The binder covers a surface of a thioredoxin domain-containing protein from Pseudomonas that runs from the cysteine-bearing motif, across neighbouring glycine-containing loops and an exposed phenylalanine, to an acidic helix and the leucine-rich C-terminal tail. Structures here are modelled, and every effect on binding comes from computation rather than measurement.

Target sequence: MGLANTVIDHPDEYWSLVNQHPLVFVLFVSEYCEACLGANKRFENIAANHTESVKSMVLDTRQTPKIEALGDIGTPTLMVYQNGKEAGKFLGIGFPEDQEEYLAGIFAHFVNGAPLPELPAYLLL

Starting binder, an 88-residue miniprotein: MLERLKKLFEKSKELGKAIASIQEVDGELIQINIREGKKGKVQVMLINFTYGSGKIFEVNENSMDEIYDFISENKLKKIIDYVEKKLQ

A model of the two together, with the target as the first chain:
């Protein structure tokens, strides 16, 4: 079962999409990543509430050509671009039960200026 | 190792949230999350960002072999050593 909702054939397409919209969210997933299962649907459900403000995409790392500026990108990872520039990089998005609230908070931050949520965990630095 | 994970699970319960760490171990970027799963079970999520893999385990005597198939014993030890030090 495919997790991606967007397929690109060349790295230039990635950057074209990122630069074409003022706010872009890209969720990277993989079918080999058990932790990614369901994350795409949860992300898409939240993104559906923000279609006027946010261009959103789900890319599968196995179906996406290597994008040199990103290096090796693990999954799940959420990239956020604002005016064509990286504005956020979120490594992991929590346990499945916490993902909707966390992702919704990230959308609210970039769309409405709400405080940026913490990963739903006591994160040790 | 099993008992160490159970102790971290108890700490997670005291904190009211999962305990998480993102670490580079032997050139790999790895996130661990420890919390209460369904029915009070110890749940661990491991994400290897370097290889794009991730898995959620319910931790008990029978699942340690599955965990060690995902991550070497030495790497897990290094991760848990760090987590325990930070929680002191």
């Amino acid at each position: 079962m495919g997790l991606a909702n967007t397929v690109i054939d060349h790295p230039d397409e990635y950057w074209s999409l990122v630069n074409q919209h003022p706010l872009v969210f890209v969720l990277f997933v993989s079918e080999y990543c058990e932790a990614c299962l369901g994350a795409n649907k949860r992300f898409e459900n939240i993104a559906a509430n923000h279609t006027e403000s946010v261009k959103s995409m789900v890319l599968d790392t196995r179906q996406t050509p290597k994008i040199e500026a990103l290096g090796d990108i693990g999954t799940p990872t959420l990239m956020v671009y604002q005016n064509g520039k990286e504005a956020g990089k979120f490594l992991g998005i929590g346990f499945p039960e916490d993902q909707e609230e966390y992702l919704a908070g990230i959308f609210a931050h970039f769309v409405n200026g709400a405080p940026l949520p913490e990963l739903p965990a006591y994160l040790l630095l | 190792m099993l008992e160490r994970l159970k102790k971290l699970f108890e700490k997670s319960k005291e904190l009211g949230k999962a305990i998480a760490s993102i670490q580079e171990v032997d050139g790999e970027l790895i996130q661990i999350n420890i919390r209460e799963g369904k029915k009070g079970k110890v749940q661990v999520m491991l994400i290897n960002f370097t290889y794009g893999s991730g898995k959620i385990f319910e931790v008990n005597e029978n699942s340690m072999d599955e965990i060690y198939d995902f991550i070497s014993e030495n790497k897990l030890k290094k991760i848990i050593d760090y987590v325990e030090k930070k929680l002191q």

At the start, binder N33, R35, Q43 and M45 gather around target F95, and R35 also forms salt bridges with target E97 and D98. Binder F49 lies against target G74, L91 and G92, while binder K17 and K86 reach the tail. All changes are in the binder. Each trial is built on the running best and compared with it, and its changes are dropped unless stated otherwise.

Trial 1, G52T, is predicted to be tolerated, with affinity about level. The glycine's backbone hydrogen bond to target T75 gives way to threonine packing against target G74, and binder F49 loses its backbone bond to G74. The gain and losses may roughly cancel.

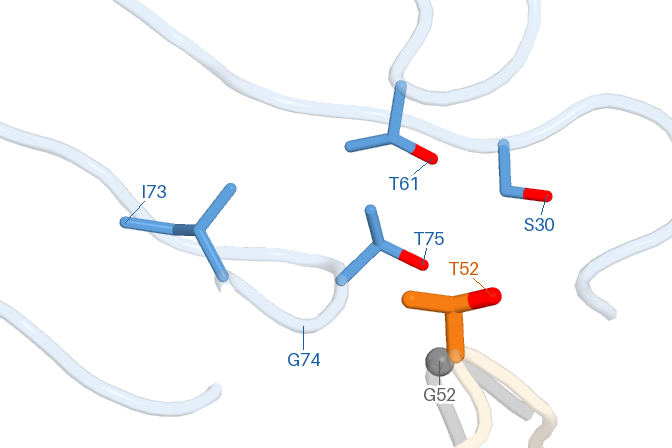
G52T, with the old residue in gray, the new in orange, and target residues including T61, G74 and T75 in blue. These views use one predicted model apiece and draw its polar contacts as dashes; only those that persist from model to model count as bonds in the text.

In trial 2, A18S, predicted affinity falls. The alanine on strand 1 only grazes target A121 and Y122, whereas the serine makes a backbone hydrogen bond with A121, and binder A20 comes to rest on Y122. These added contacts do not explain the decline.

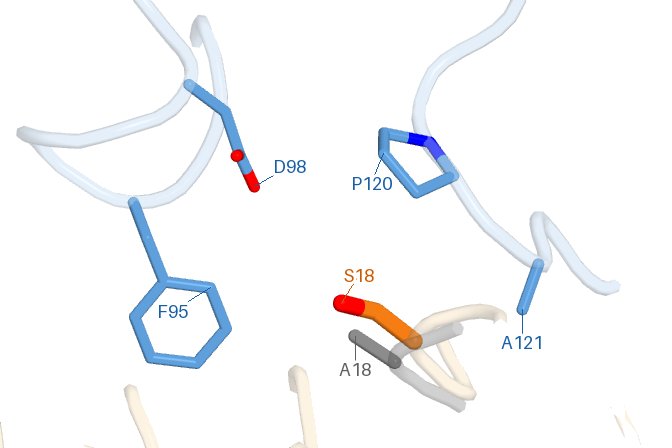
A18S with target F95, D98, P120 and A121.

Trial 3 combines I56D+V83A, and predicted affinity falls sharply. Beforehand, binder I56 rests on target P96 and binder V83 has no stable contact; afterwards the binder cannot be placed reliably. A carboxylate probably suits the nonpolar proline ring poorly, though the alanine may also contribute.

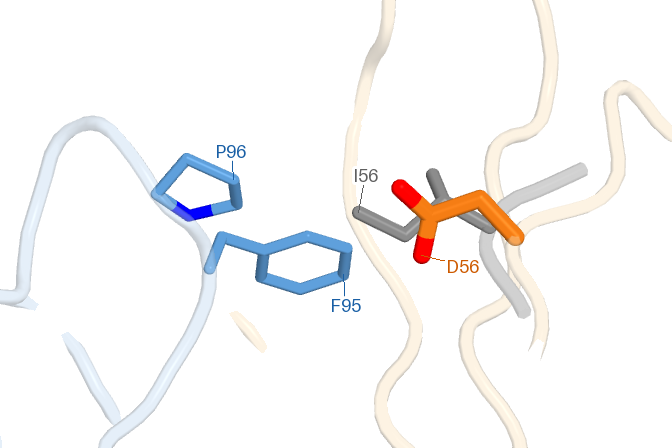
I56D with target F95 and P96.

Trial 4, K17Y+F49L, is predicted to be damaging. It replaces the lysine lying on target A121 and Y122 and the ring covering target G74, L91 and G92, and gives no dependable bound model. Leucine may cover these glycines less well than a flat ring, but the two changes cannot be separated.

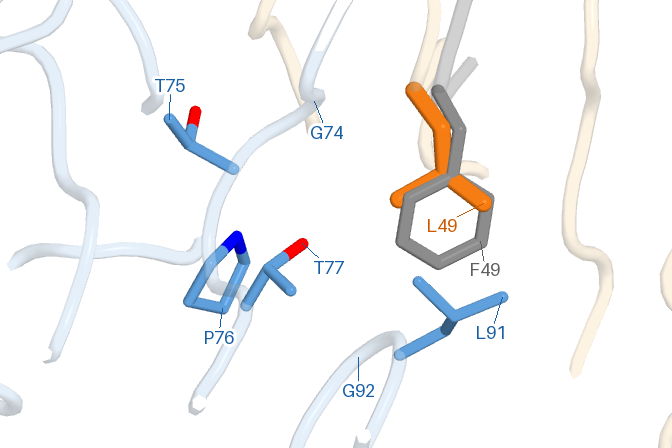
F49L with target G74 to T77, L91 and G92.

With L29Y+N33S in trial 5, predicted affinity falls. On binder strand 2, the tyrosine loses the leucine's faint contact with target L91, while the serine still meets target F95. The shorter side chain may cover less of that ring, although the contacts change too little to say.

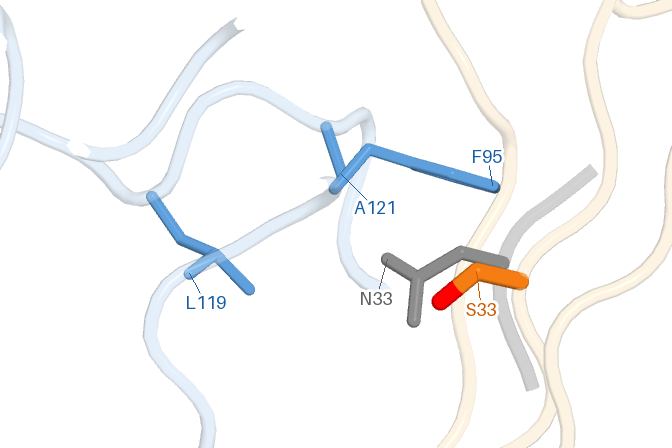
N33S with target F95, L119 and A121.

Trial 6 brings A18G+S21G+Q43R, and predicted affinity rises. Binder R43 keeps the glutamine's packing on target F95 and adds a salt bridge to target E97. Binder position 18 still only brushes the tail, and position 21 makes no lasting contact either way. Arginine, with a long stem for the ring and a positive tip for the acid, is a plausible cause, but is not tested alone. All three changes enter the running best.

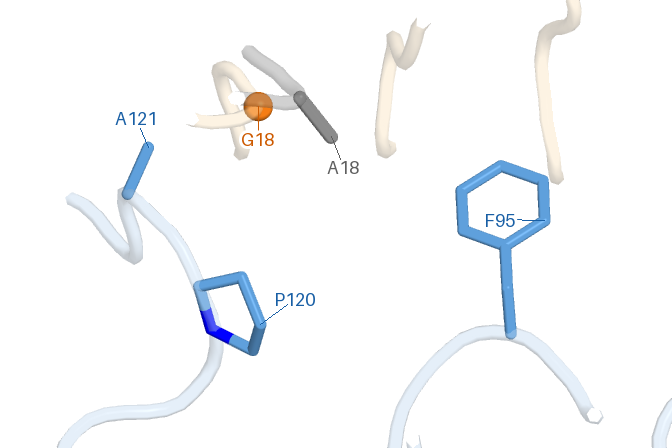
A18G with target F95, P120 and A121.

Trial 7, R43E+G54A, is predicted to be damaging. The glutamate loses the bridge to target E97 and nearly leaves target F95. Binder A54 keeps the backbone bond to target E34 and adds contact with target C33, and binder I22 reaches target L123. Placing a negative charge near the acidic helix probably outweighs those gains.

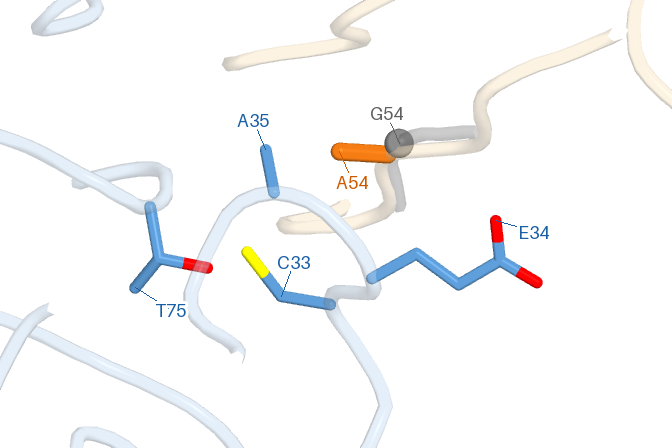
G54A with target C33, E34, A35 and T75.

For R43Q+F49Y in trial 8, predicted affinity falls steeply. No trustworthy pose emerges, so the new contacts are unknown. Glutamine removes the charge that pairs with target E97, and tyrosine adds a hydroxyl that may be hard to accommodate against target G74, L91 and G92.

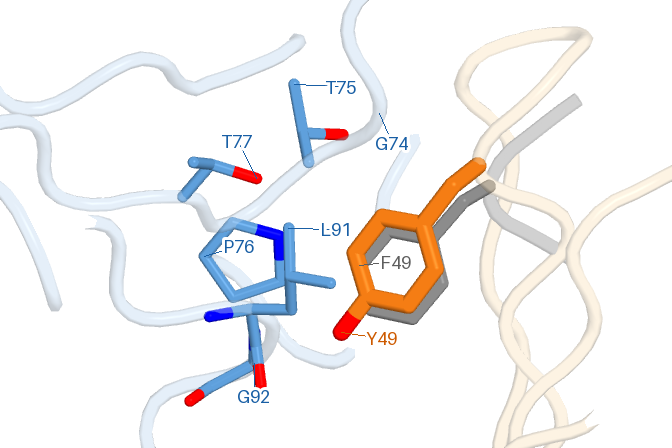
F49Y with target G74 to T77, L91 and G92.

Trial 9, N33V+M45H, is predicted to be severely damaging. Both original residues touch target F95, with the methionine also spanning target A35 and G94, and the variant's position on the target is uncertain. A rigid, polar histidine may be a poor substitute for flexible methionine on this nonpolar patch, though the valine's share is unknown.

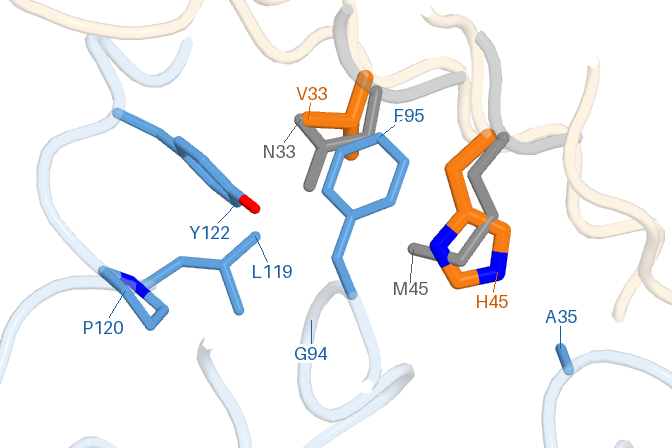
N33V+M45H with target A35, G94, F95 and Y122.

In trial 10, G54I+K55Q, predicted affinity falls. Binder position 54 trades its backbone bond to target E34 for packing on target G74, T75, L91 and G92, and binder position 55 lets go of E34. Binder I47 and G52 gain contacts, but binder Q31 loses its hydrogen bond to target L91 and binder F49 parts from target G74. The branched isoleucine seems to compete for the surface that F49 uses.

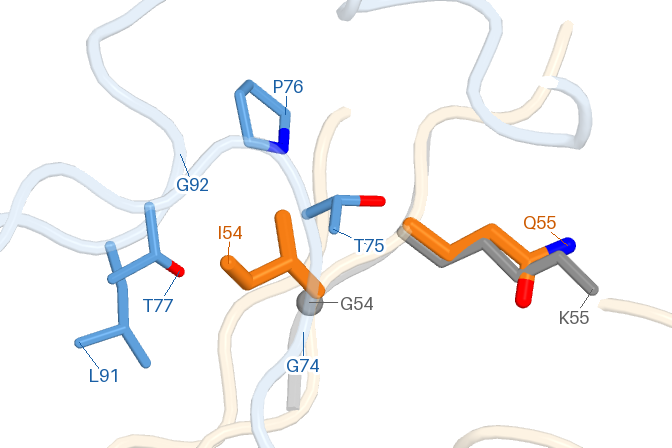
G54I+K55Q with target G74 to T77, L91 and G92, the old binder overlaid on the new pose.

Trial 11 pairs A20Q+M45F and is predicted to be damaging. Where the alanine only skims the tail, binder Q20 makes a backbone bond to target L123 and touches target L124. Binder F45 meets target A35, G94 and F95, as the methionine does. The ring may fit less well, but the contacts show no clear cause.

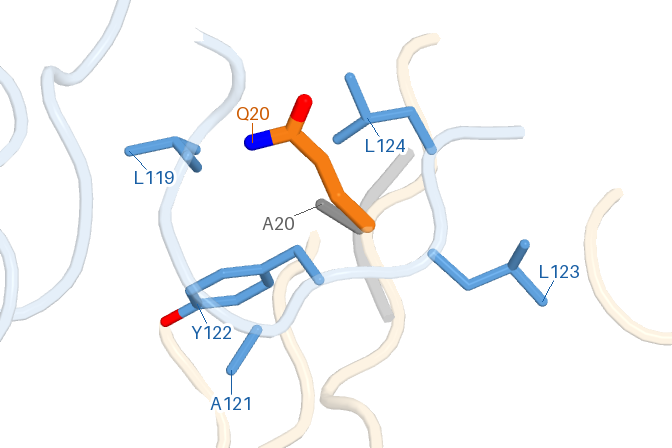
A20Q with target L119 and A121 to L124.

With A20L+I56F in trial 12, predicted affinity falls. Binder L20 turns a light touch into packing on target A121 and L123 and backbone bonds to target Y122 and L124. Binder F56 keeps the isoleucine's contacts with target E34, F95 and P96 and adds target A35. Further hydrogen bonds appear elsewhere, so the contacts leave this result unexplained.

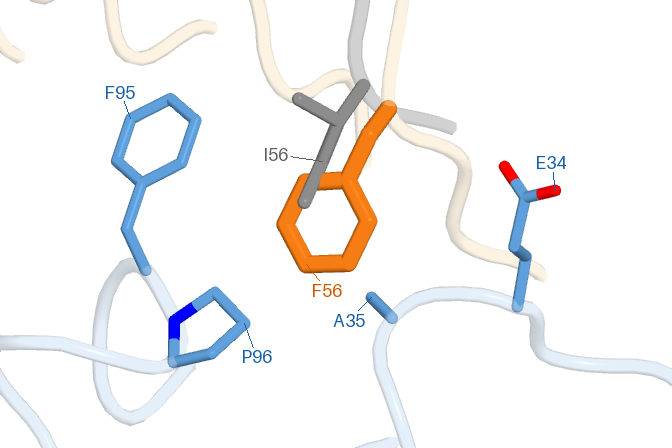
I56F with target E34, A35, F95 and P96.

Trial 13, V83F, is predicted to be advantageous. The valine on helix 3 has no persistent contact, but the larger phenylalanine reaches target L125. Binder I19 also meets L125, and binder G18 gains backbone bonds to target A121 and L123. Nonpolar packing around the terminal leucine probably helps hold the tail alongside strand 1. F83 joins the running best.

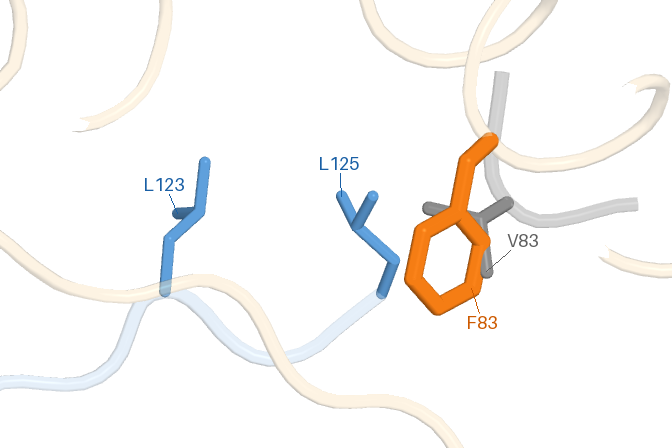
V83F with target L123 and L125.

In trial 14, N33A+R43Q, predicted affinity falls a long way. Both positions still touch target F95, but the alanine loses target Y122 and the glutamine loses the salt bridge to target E97. Binder R35 also stops packing on target D98, as does binder M45 on target A35. The whole cluster around F95 appears to loosen.

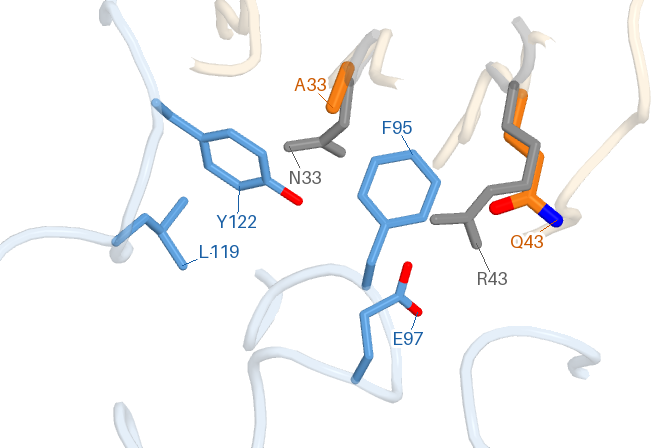
N33A+R43Q with target F95, E97, L119 and Y122.

Trial 15, G18F+Q31H, is predicted to be damaging. The histidine preserves the glutamine's hydrogen bond to the backbone of target L91. Binder F18 touches target L119 but lacks the glycine's backbone bonds to target A121 and L123, and binder K17 and A20 lose packing on the tail. The bulky ring probably disturbs the tail's pairing by more than new contacts at target T75 and A35 can repay.

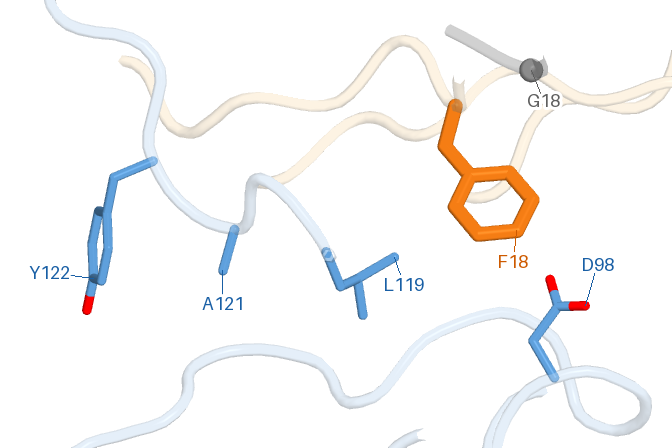
G18F with target D98, L119, A121 and Y122.

Trial 16 introduces A20S+G54S, and predicted affinity rises. Binder S20 matches the alanine, lying on target Y122 with backbone bonds to target L123 and L125. Binder S54 retains the backbone bond to target E34, touches target C33, and adds hydrogen bonds to the backbone of target E34 and A35. A small hydroxyl suits the exposed backbone at the start of a helix, which suggests, without isolating it, a benefit from S54. Both serines are carried forward.

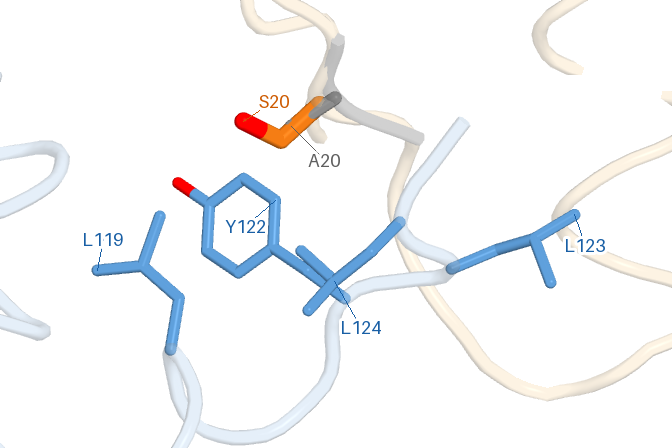
A20S with target L119, Y122, L123 and L124.

Trial 17 applies R43Q+F49Y to the current running best, and the pair is predicted to be highly damaging. As in trial 8, no reliable complex results. The changes kept since then apparently cannot make up for removing the bridge to target E97 while altering the ring on target G74 and L91.

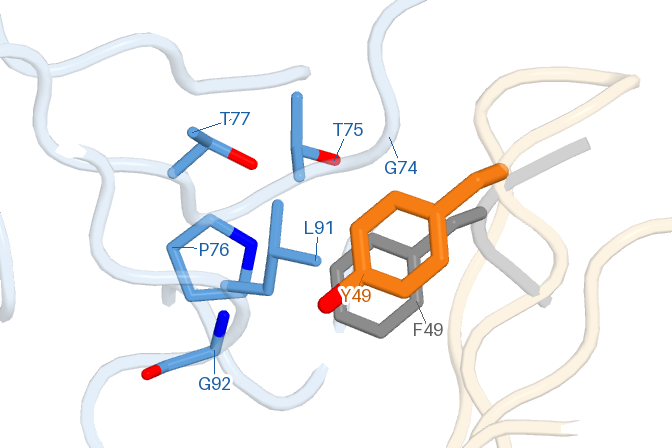
F49Y with target G74 to T77, L91 and G92.

With S54Y+F83P in trial 18, predicted affinity falls heavily. The tyrosine leans on target E34 and A35 without the serine's hydrogen bonds, and the proline leaves target L125, merely grazing target R62. The binder shifts, bringing its R4 and L8 onto L125 and taking its K17 off target A121 and Y122. Crowding at position 54 and proline's disruption of helix 3 are both plausible causes.

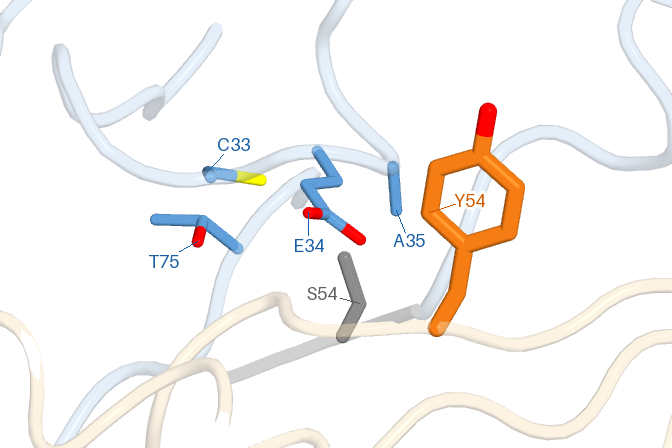
S54Y with target C33, E34, A35 and T75.

Trial 19, N33V+G52D, is predicted to be advantageous. Binder V33 keeps the asparagine's contacts with target F95 and Y122, offering those rings a nonpolar surface. Where the glycine hardly meets target G74 and T75, binder D52 packs against both and hydrogen-bonds to target T61 and T75, including the T75 backbone. A carboxylate can accept several such bonds, which the threonine of trial 1 does not make, though either change may contribute. Both are kept, and the result hints that M45H is the greater problem in trial 9.

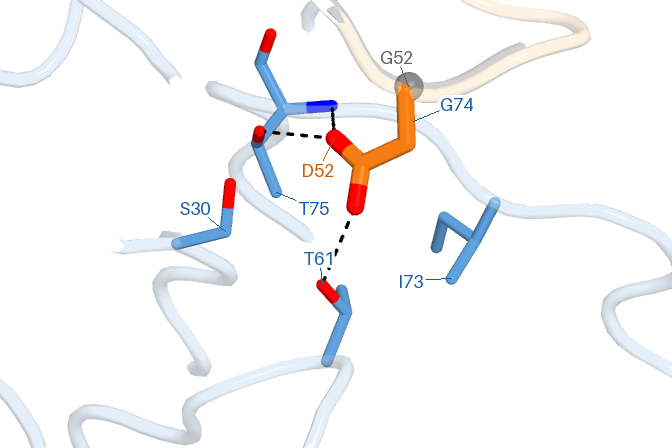
G52D with target S30, T61, I73, G74 and T75.

The best design overall is that of trial 19, which carries A18G+A20S+S21G+N33V+Q43R+G52D+G54S+V83F and has a far higher predicted affinity than the start, with a confidently modelled interface.

Final sequence: MLERLKKLFEKSKELGKGISGIQEVDGELIQIVIREGKKGKVRVMLINFTYDSSKIFEVNENSMDEIYDFISENKLKKIIDYFEKKLQ

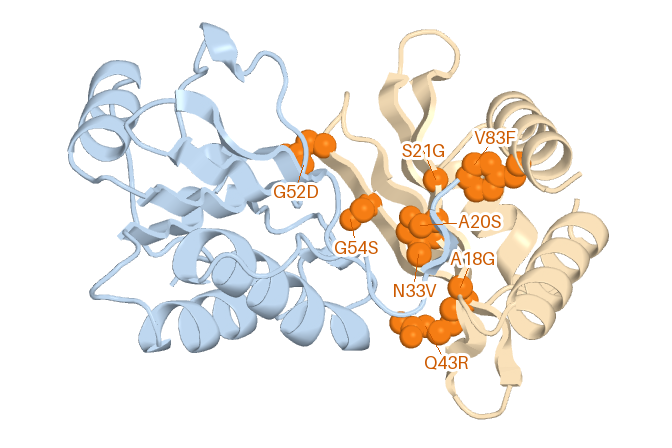
The final complex, with the target in pale blue, the binder in pale orange, and side chains that differ from the start as orange spheres.

The predictions favor a binder that surrounds target F95 with moderately sized nonpolar side chains, here V33, M45 and I56, and with arginines at 35 and 43 that also pair with target D98 and E97. They favor keeping binder F49 over target G74, L91 and G92, and placing short polar side chains where the target offers hydrogen bonds: aspartate at 52 for target T61 and T75, and serine at 54 for the backbone of target E34 and A35. Along the target's tail, they favor backbone pairing through glycine at binder position 18 and a small residue at 20, with phenylalanine at 83 against target L125, the only gain traced to a single change.

They disfavor acidic residues at binder positions 43 and 56, loss of the charge at 43, bulky residues at 18, 20 and 54, rings at 45 and 56, leucine or tyrosine at 49, and proline at 83. These cautions rest on combined changes, and extra contacts alone do not guarantee higher predicted affinity.